Substitutions in an antibody Fv against a Pseudomonas DUF2513 protein

The starting design was an antibody Fv directed at a DUF2513 domain-containing protein from Pseudomonas. All structures here, and every gain, loss or tie in binding, were computed rather than measured.

Target sequence: MKRNMELIRALLTTVEALPDLDATLRPDQLEGYAPEAVTYHMLLLQQAGYLEVTVTEYVGEGLDCIARRLTWDGQAYLATLREPDEQA

Starting heavy and light chains: VH: EVQLVESGAEVKKPGSSVKVSCMASGGSSRHLAYSWVRQAPGQGLEWMGGIRTISGTTNYAQKFQGRVTITADASTSTVYMELSSLRSEDTAVYYCARDDGDLEIIPNLDRLAVWGQGTTVTVSS VL: QSALTQPASLSGSPGQSITISCSGSSSDLSYIFPISWYQQHPGKAPKLIIYDDDERPSGVSDRLSGSKSGTTASLTISGLQAEDEADYYCSSLTFSGTLVFGGGTKLTVL

Predicted starting complex, target first:
Amino acid sequence: MKRNMELIRALLTTVEALPDLDATLRPDQLEGYAPEAVTYHMLLLQQAGYLEVTVTEYVGEGLDCIARRLTWDGQAYLATLREPDEQA
Amino acid sequence: EVQLVESGAEVKKPGSSVKVSCMASGGSSRHLAYSWVRQAPGQGLEWMGGIRTISGTTNYAQKFQGRVTITADASTSTVYMELSSLRSEDTAVYYCARDDGDLEIIPNLDRLAVWGQGTTVTVSS
Amino acid sequence: QSALTQPASLSGSPGQSITISCSGSSSDLSYIFPISWYQQHPGKAPKLIIYDDDERPSGVSDRLSGSKSGTTASLTISGLQAEDEADYYCSSLTFSGTLVFGGGTKLTVL
């Protein structure tokens, strides 16, 4: 799978907008993107330190990824994606 | 163009430690991920560990866990790798590497676009 | 952690196409994470030639192409030239946030 910046913006924006501490986002809940692509991006963002993700490995096969919240670094990263015109 | 310049060659005795520096010159980026990769004579590339400079988060290959420490100094744009309890099999060229700092790509360890020249570390009695 | 398996050596004649394989020991690693490829000439640092399975950095010849199908990635070099004689390494992220390299392939141009 390849990195998709539109997916990244949508994923981070959606997690930022979650209504409370118990709310989560599953890969199938990000409309417009295949759940496998969303899972890949959740893992990349977690490894980069931008997103808190609960990863559950099933015995024998499969992963379950649930996005919980942005980290401080993730909020800062999302802000950089929203400010493309700091230059004239 | 971004360049990574590593410290000079080292000759060490078994049981000692070595600290290699890697200084970035040119370019600017807020979201960088550096890796340390070594290569013993006639052998392949071996990833040792990495650091994300914004968060300070480190990851180490299991083989080196407990012996390697990677740190960064943002004020000097320098990353360090220290390997302790040296053995003869630690004789290798040690490279630092990172992505090129493209903000459109998540800075992670998997795109090592810029490499240092390598630091030869020789461990012998 | 899973290993990436490459052939130890390959050879080809000038003008031919050759393909270097890179297979993961775990289908989850090869299925999800993209593969990068590095070229290393003797005595020099590695150079990134392919990232995200099939993307070329600026300045890398279009004779080099990458692909991935299932759990196997491939680097293809068309129009083989003497300068392509080098060691080639694939790499991938792991689920634990570490990086692994394949064992490397020595390419000889005869």

Numbering runs sequentially along each chain. Binder residues are marked heavy or light, and the rest belong to the target.

At the target's N-terminus, light D54 and E55 formed salt bridges with K2, as did light D52 and heavy D110 with R3. Heavy I106 packed against helical I8, L44 and L45. Light CDR-L1 covered Y40, light F95 reached L43 and L63, heavy R52 lay over Q47 and A48, and heavy H31 hydrogen-bonded to Y50. This was the first working design.

Heavy D110R + light D53E was predicted to make the binder looser, and the mutant was dropped. Heavy D110 had paired with R3, while light D53 only grazed M1. The mutant could not be placed reliably, so its contacts were unknown, but repulsion between two arginines was a plausible cause.

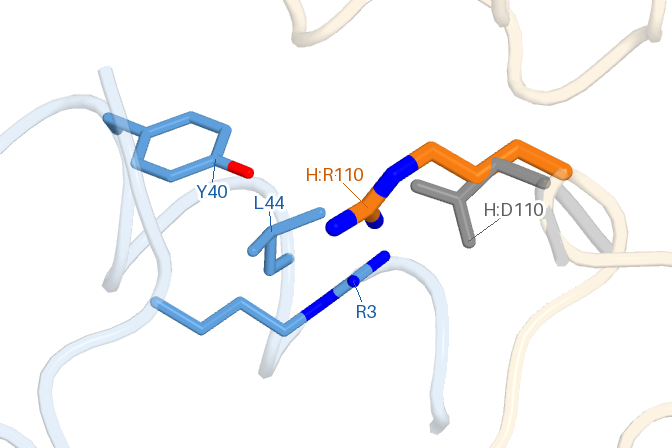
Heavy D110R laid onto the earlier pose near target R3, Y40 and L44, with the old side chain gray, the new one orange and target residues blue. Only one of the repeated predictions is pictured each time, with dashes for its possible hydrogen bonds; the text goes by what most predictions agree on, which may be fewer bonds.

The predicted verdict on heavy E104D + I105A was improved binding, and this became the working design. Heavy E104 had only brushed M5, whereas the shorter aspartate packed against R3 and M5, formed a salt bridge with R3 and made a backbone hydrogen bond to Y77. Heavy A105 gave up the isoleucine's packing on R3, perhaps making room. Light D52 lost its bridge to R3, and heavy I106 its contact with L45.

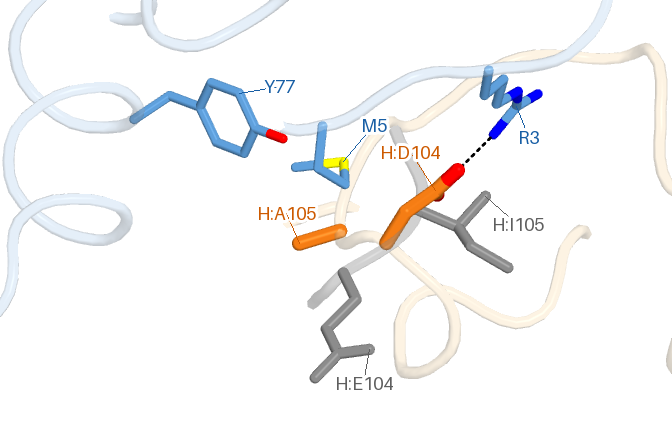
Heavy E104D + I105A with target R3, M5 and Y77.

With heavy N108S + light D53G, the binder was expected to underperform the working design, which was retained. Faint contacts disappeared at both sites, from heavy N108 to R3 and L44 and from light D53 to M1. Heavy I106 regained L45, but heavy D104 lost its bond to Y77. The smaller residues may have supported their loops less well.

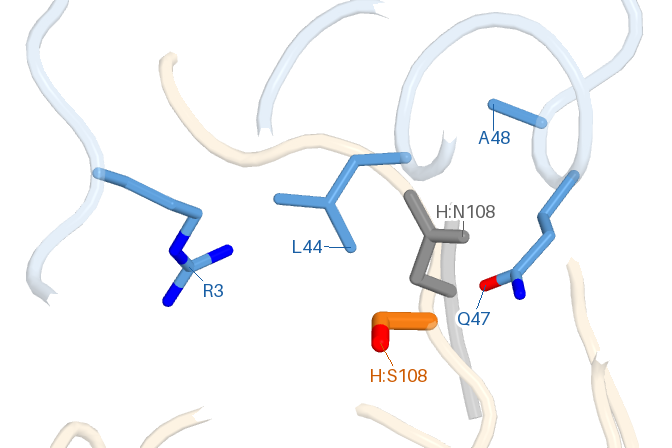
Heavy N108S with target R3, L44, Q47 and A48.

Carrying light E55K + G97S, the binder was predicted to be weaker, and neither was kept. Reversing the charge removed the salt bridge to K2, a likely cost. Light S97 made a backbone hydrogen bond to Q47, which glycine had hardly reached, but the pose shifted and heavy D104 lost R3.

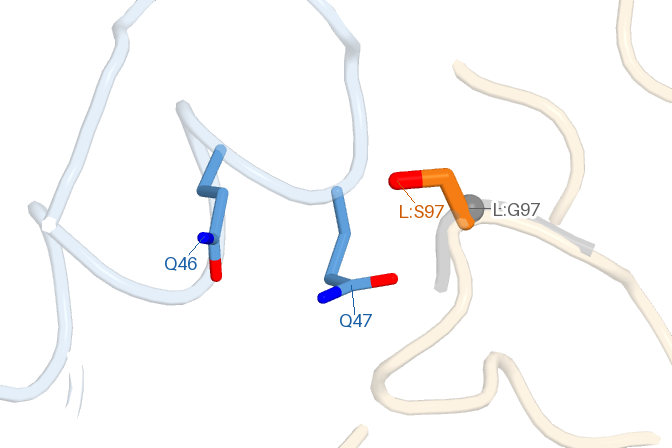
Light G97S near target Q46 and Q47, with the old binder laid onto the new pose.

For heavy R52F + D104G, the computed binding outlook was neutral, and the working design stayed. Phenylalanine preserved the packing on Q47 and A48 without arginine's hydrogen bond to the Q47 backbone. Glycine surrendered the contacts of heavy D104. Heavy S55 gained a bond to the A48 backbone and packing on D73, possibly offsetting these losses.

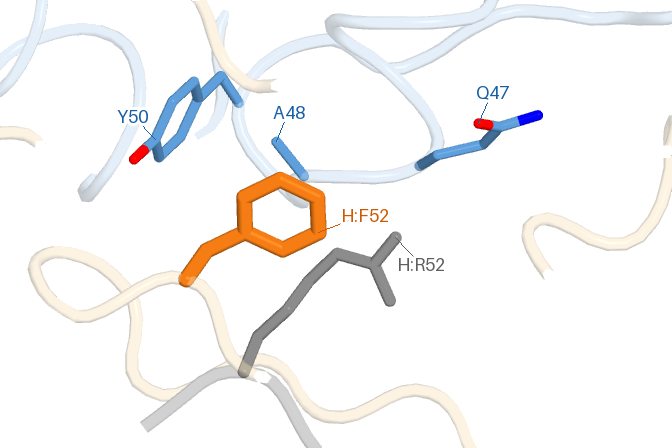
Heavy R52F with target Q47, A48 and Y50.

Heavy R52F + I54F made the binder tighter as modelled, and both were carried forward. Heavy F52 and S55 behaved as in the previous mutant, and heavy D104 lost R3 and Y77 even though it was still present. Where heavy I54 had made no lasting contact, phenylalanine reached Y50, D73 and A76, and heavy I106 also recovered L45. The ring's added coverage was the likeliest source of the gain, though it was never tested alone.

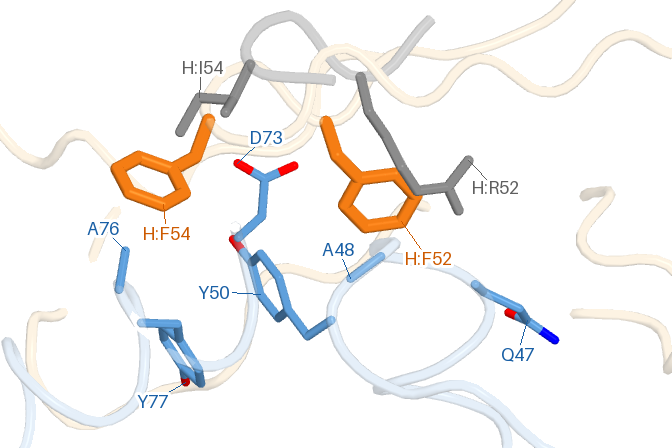
Heavy R52F + I54F with target Q47, A48, Y50, D73, A76 and Y77.

On light P34V + E55R, the predicted verdict was worsened binding, so the pair was set aside. Valine kept proline's contact with Y40 and added M1, but arginine replaced the K2 salt bridge with like charges side by side. Light T94 also lost its bond to Q47, and light F95 lost L43. As with lysine, a positive charge at light 55 seemed ill suited to K2.

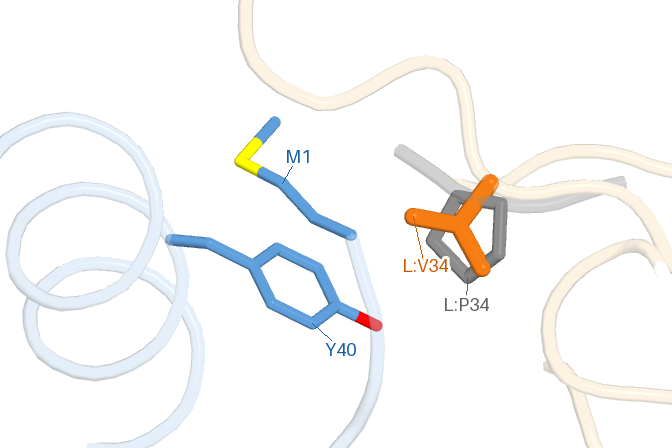
Light P34V with target M1 and Y40.

With heavy S55D + R111A included, the binder was expected to trail the working design, and it went no further. Heavy D55 lost serine's bond to the A48 backbone and pressed a carboxylate against D73. Heavy A111 removed a positive charge beside R3, along with packing on it. The acid facing an acid looked the more probable culprit.

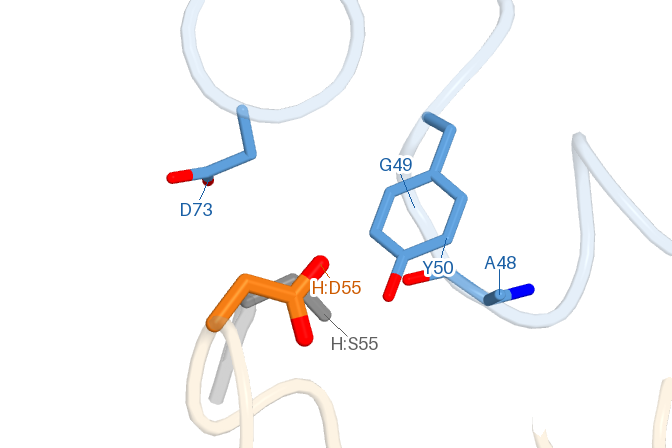
Heavy S55D with target A48, G49, Y50 and D73.

Carrying light D52G + F95W, the binder was predicted to be weaker than the working design and was not adopted. Glycine lost the aspartate's packing on K2. The bulkier tryptophan kept L63 but exchanged L43 for E57, and heavy R111 came off R3. Either substitution could have been responsible.

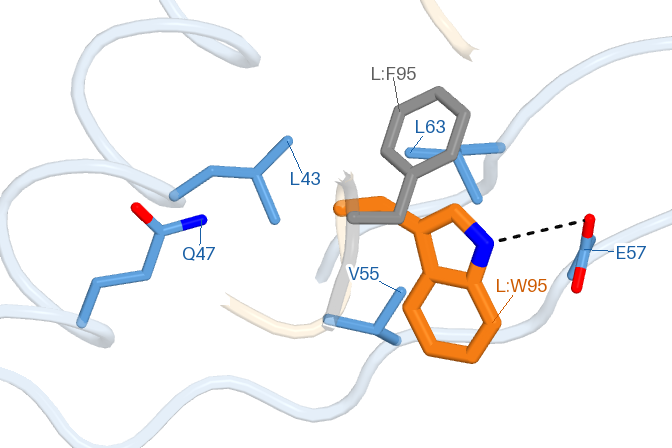
Light F95W with target L43, Q47, V55, E57 and L63.

The computed outlook for light I32L + D52E was positive, making this the new working design. Leucine kept Y40 and let go of T39. Glutamate, a carbon longer than aspartate, still packed on K2 and now hydrogen-bonded to the R3 backbone. Heavy I106 gained a backbone bond to Y77. Together these apparently outweighed light T94 losing Q47 and heavy R111 losing R3.

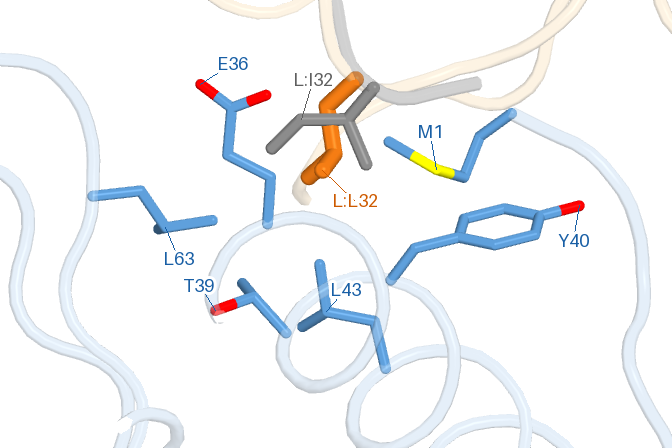
Light I32L with target M1, E36, T39, Y40, L43 and L63.

Heavy I106L + light F95Y tightened the predicted binding, and both were kept. Leucine traded packing on R3 for L44, while holding I8, L45, Y50, Y77 and the backbone bonds to R3 and Y77. Its branching may have suited this hydrophobic pocket better. Tyrosine kept L63 and added packing and a hydrogen bond to E57, which phenylalanine has no hydroxyl to make. Light T94 regained Q47.

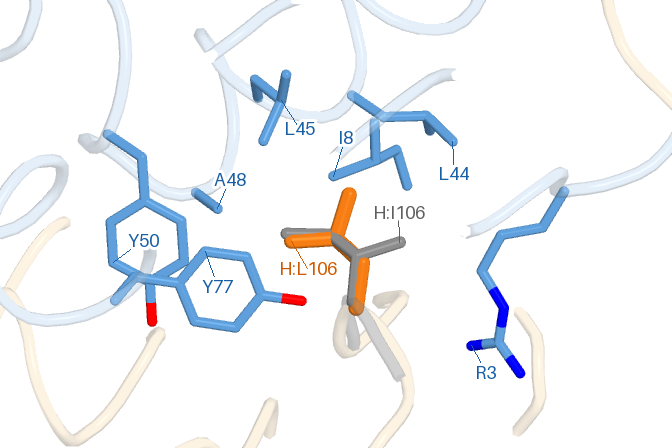
Heavy I106L with target R3, I8, L44, L45, A48, Y50 and Y77.

The verdict on light S27T + T94Q + G97Y was a predicted decline, leaving the working design unchanged. Light 27 was out of contact before and after. Light Y97 packed on L43, Q46 and Q47 and hydrogen-bonded to both glutamines. However, light Q94 lost threonine's backbone bond to Q47, and light Y95 lost its bond to E57. Crowding of CDR-L3 was possible, but the contacts did not clearly explain the result.

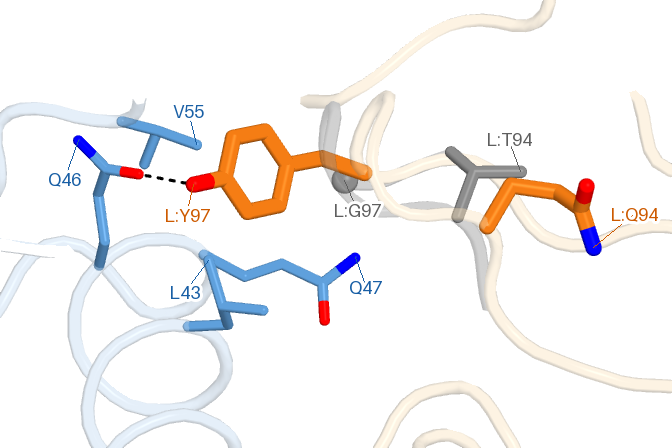
Light G97Y + T94Q with target L43, Q46, Q47 and V55.

With heavy A105V + N108I, the binder was expected to track the working design closely, and the pair was not taken up. Marginal contacts became packing, for valine on R3 and for isoleucine on R3 and L44. Light E52 gained a salt bridge to R3, while heavy L106 lost its backbone bond to Y77. These effects may have cancelled.

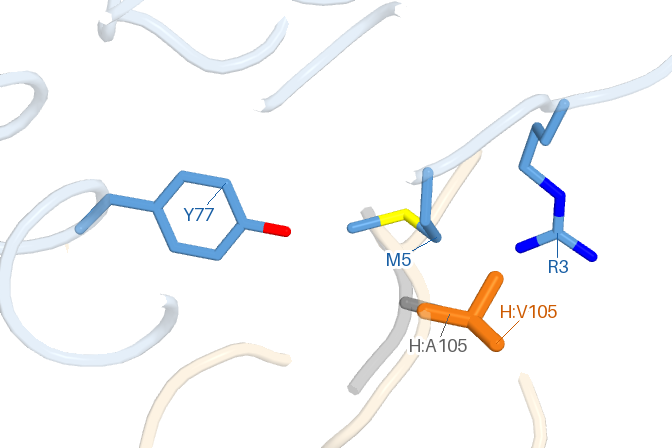
Heavy A105V with target R3, M5 and Y77.

Carrying heavy R30N + light P34G + light Y95E, the binder was predicted to be far weaker and was discarded. Heavy 30 had no stable contact either way. Glycine lost proline's packing on Y40 and may have loosened CDR-L1. Light E95 kept L63 but lost E57, an unpromising partner for another acid.

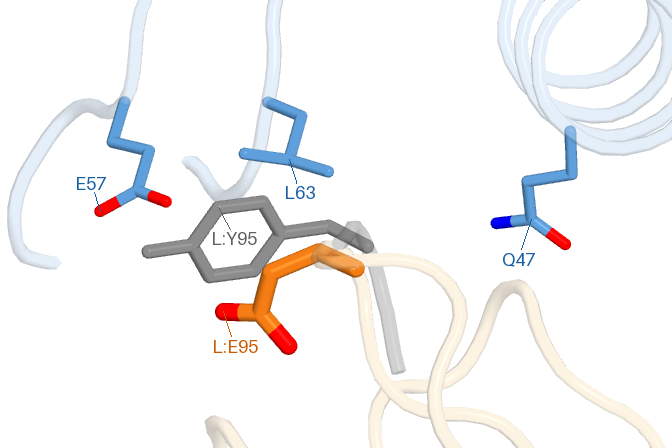
Light Y95E with target Q47, E57 and L63.

The modelled binding outlook for light L29V + E52D was negative, and the working design stood. Neither residue at light 29 held the target. Returning light 52 to aspartate preserved packing on K2 but removed the bond to the R3 backbone. This supported the value of glutamate's reach, although an indirect effect of the valine remained possible.

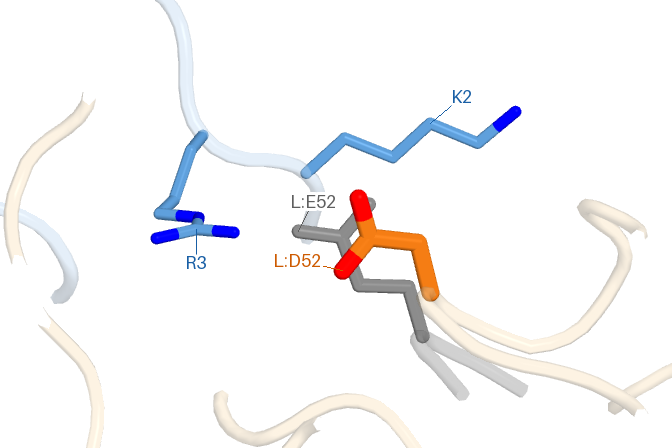
Light E52D with target K2 and R3.

Heavy N108I + R111A + A113D was computed to make the binder tighter, and it became the working design. Isoleucine again packed on R3 and L44, alanine removed the like charge beside R3, and heavy 113 stayed out of contact. Heavy R30 gained a salt bridge to E83, heavy H31 moved its hydrogen bond from Y50 to T80, and heavy L106 lost its bond to Y77. Heavy N108I and R111A had each appeared earlier without a predicted gain, so their partners evidently mattered, and no single substitution could be credited.

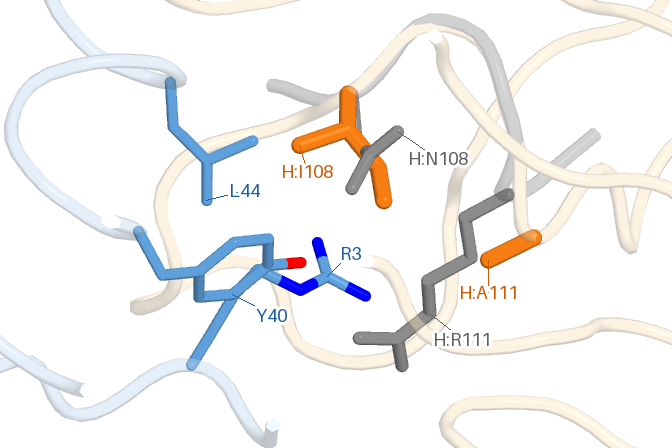
Heavy N108I + R111A with target R3, Y40 and L44.

The predicted verdict on heavy S55E + light G97S was much worse binding, and both were dropped. Glutamate lost serine's bond to the A48 backbone and its packing on Y50 and D73. Light S97 packed on Q47, but the pose shifted, pulling heavy R30 from E83 and heavy H31 from Y77 and T80. Repulsion from D73 was plausible, yet both mutants containing light G97S had shifted, so it too was suspect.

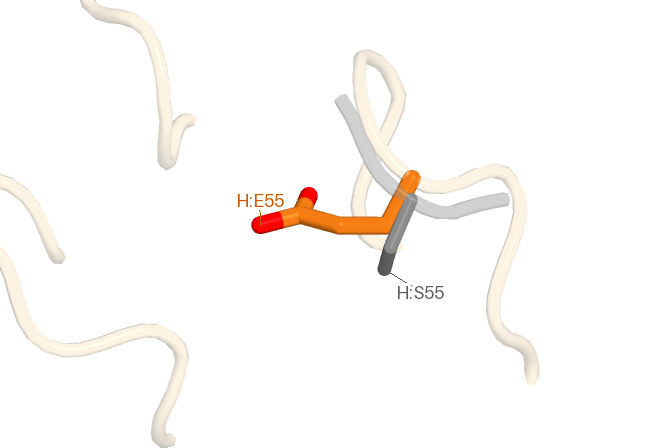
Heavy S55E, with the old binder laid onto the new pose and no target residue near enough to draw.

The best design carried heavy R52F + I54F + E104D + I105A + I106L + N108I + R111A + A113D and light I32L + D52E + F95Y. It was predicted to bind far better than the start, with a confidently modelled interface.

Final heavy and light chains: VH: EVQLVESGAEVKKPGSSVKVSCMASGGSSRHLAYSWVRQAPGQGLEWMGGIFTFSGTTNYAQKFQGRVTITADASTSTVYMELSSLRSEDTAVYYCARDDGDLDALPILDALDVWGQGTTVTVSS VL: QSALTQPASLSGSPGQSITISCSGSSSDLSYLFPISWYQQHPGKAPKLIIYEDDERPSGVSDRLSGSKSGTTASLTISGLQAEDEADYYCSSLTYSGTLVFGGGTKLTVL

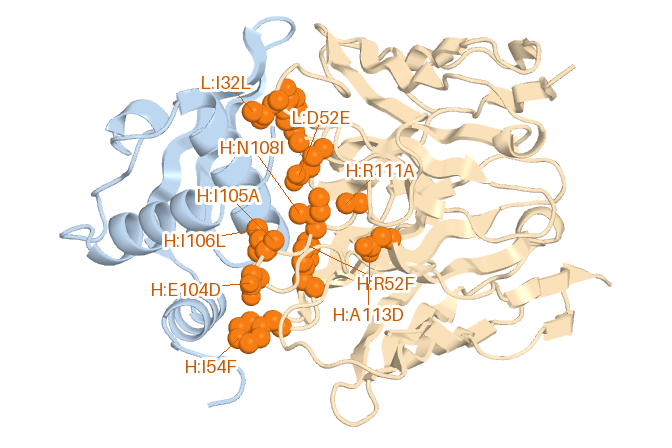
The final complex, with the target pale blue, the binder pale orange and side chains that differ from the start as orange spheres.

Overall, the predictions favored acids around the target's K2 and R3: glutamate at light 52, plus light D54, light E55 and heavy D99. They favored leucine at heavy 106 among I8, L44, L45, Y50 and Y77, with heavy I108 alongside. Aromatic rings suited heavy 52 over Q47 and A48, and heavy 54 over Y50, A76, Y77 and T80. Tyrosine suited light 95 against E57 and L63, although its hydrogen bond was absent from the final model. Light L32, F33 and P34 covered Y40, heavy R30 and H31 held E83 and T80, and a small neutral serine at heavy 55 bonded to the A48 backbone.

The predictions disfavored positive charge at light 55 or heavy 110, acids at heavy 55 or light 95, glycine at light 34 or 52, and replacing the glycine at light 97. Because substitutions were always tested together, each of these preferences remained an inference.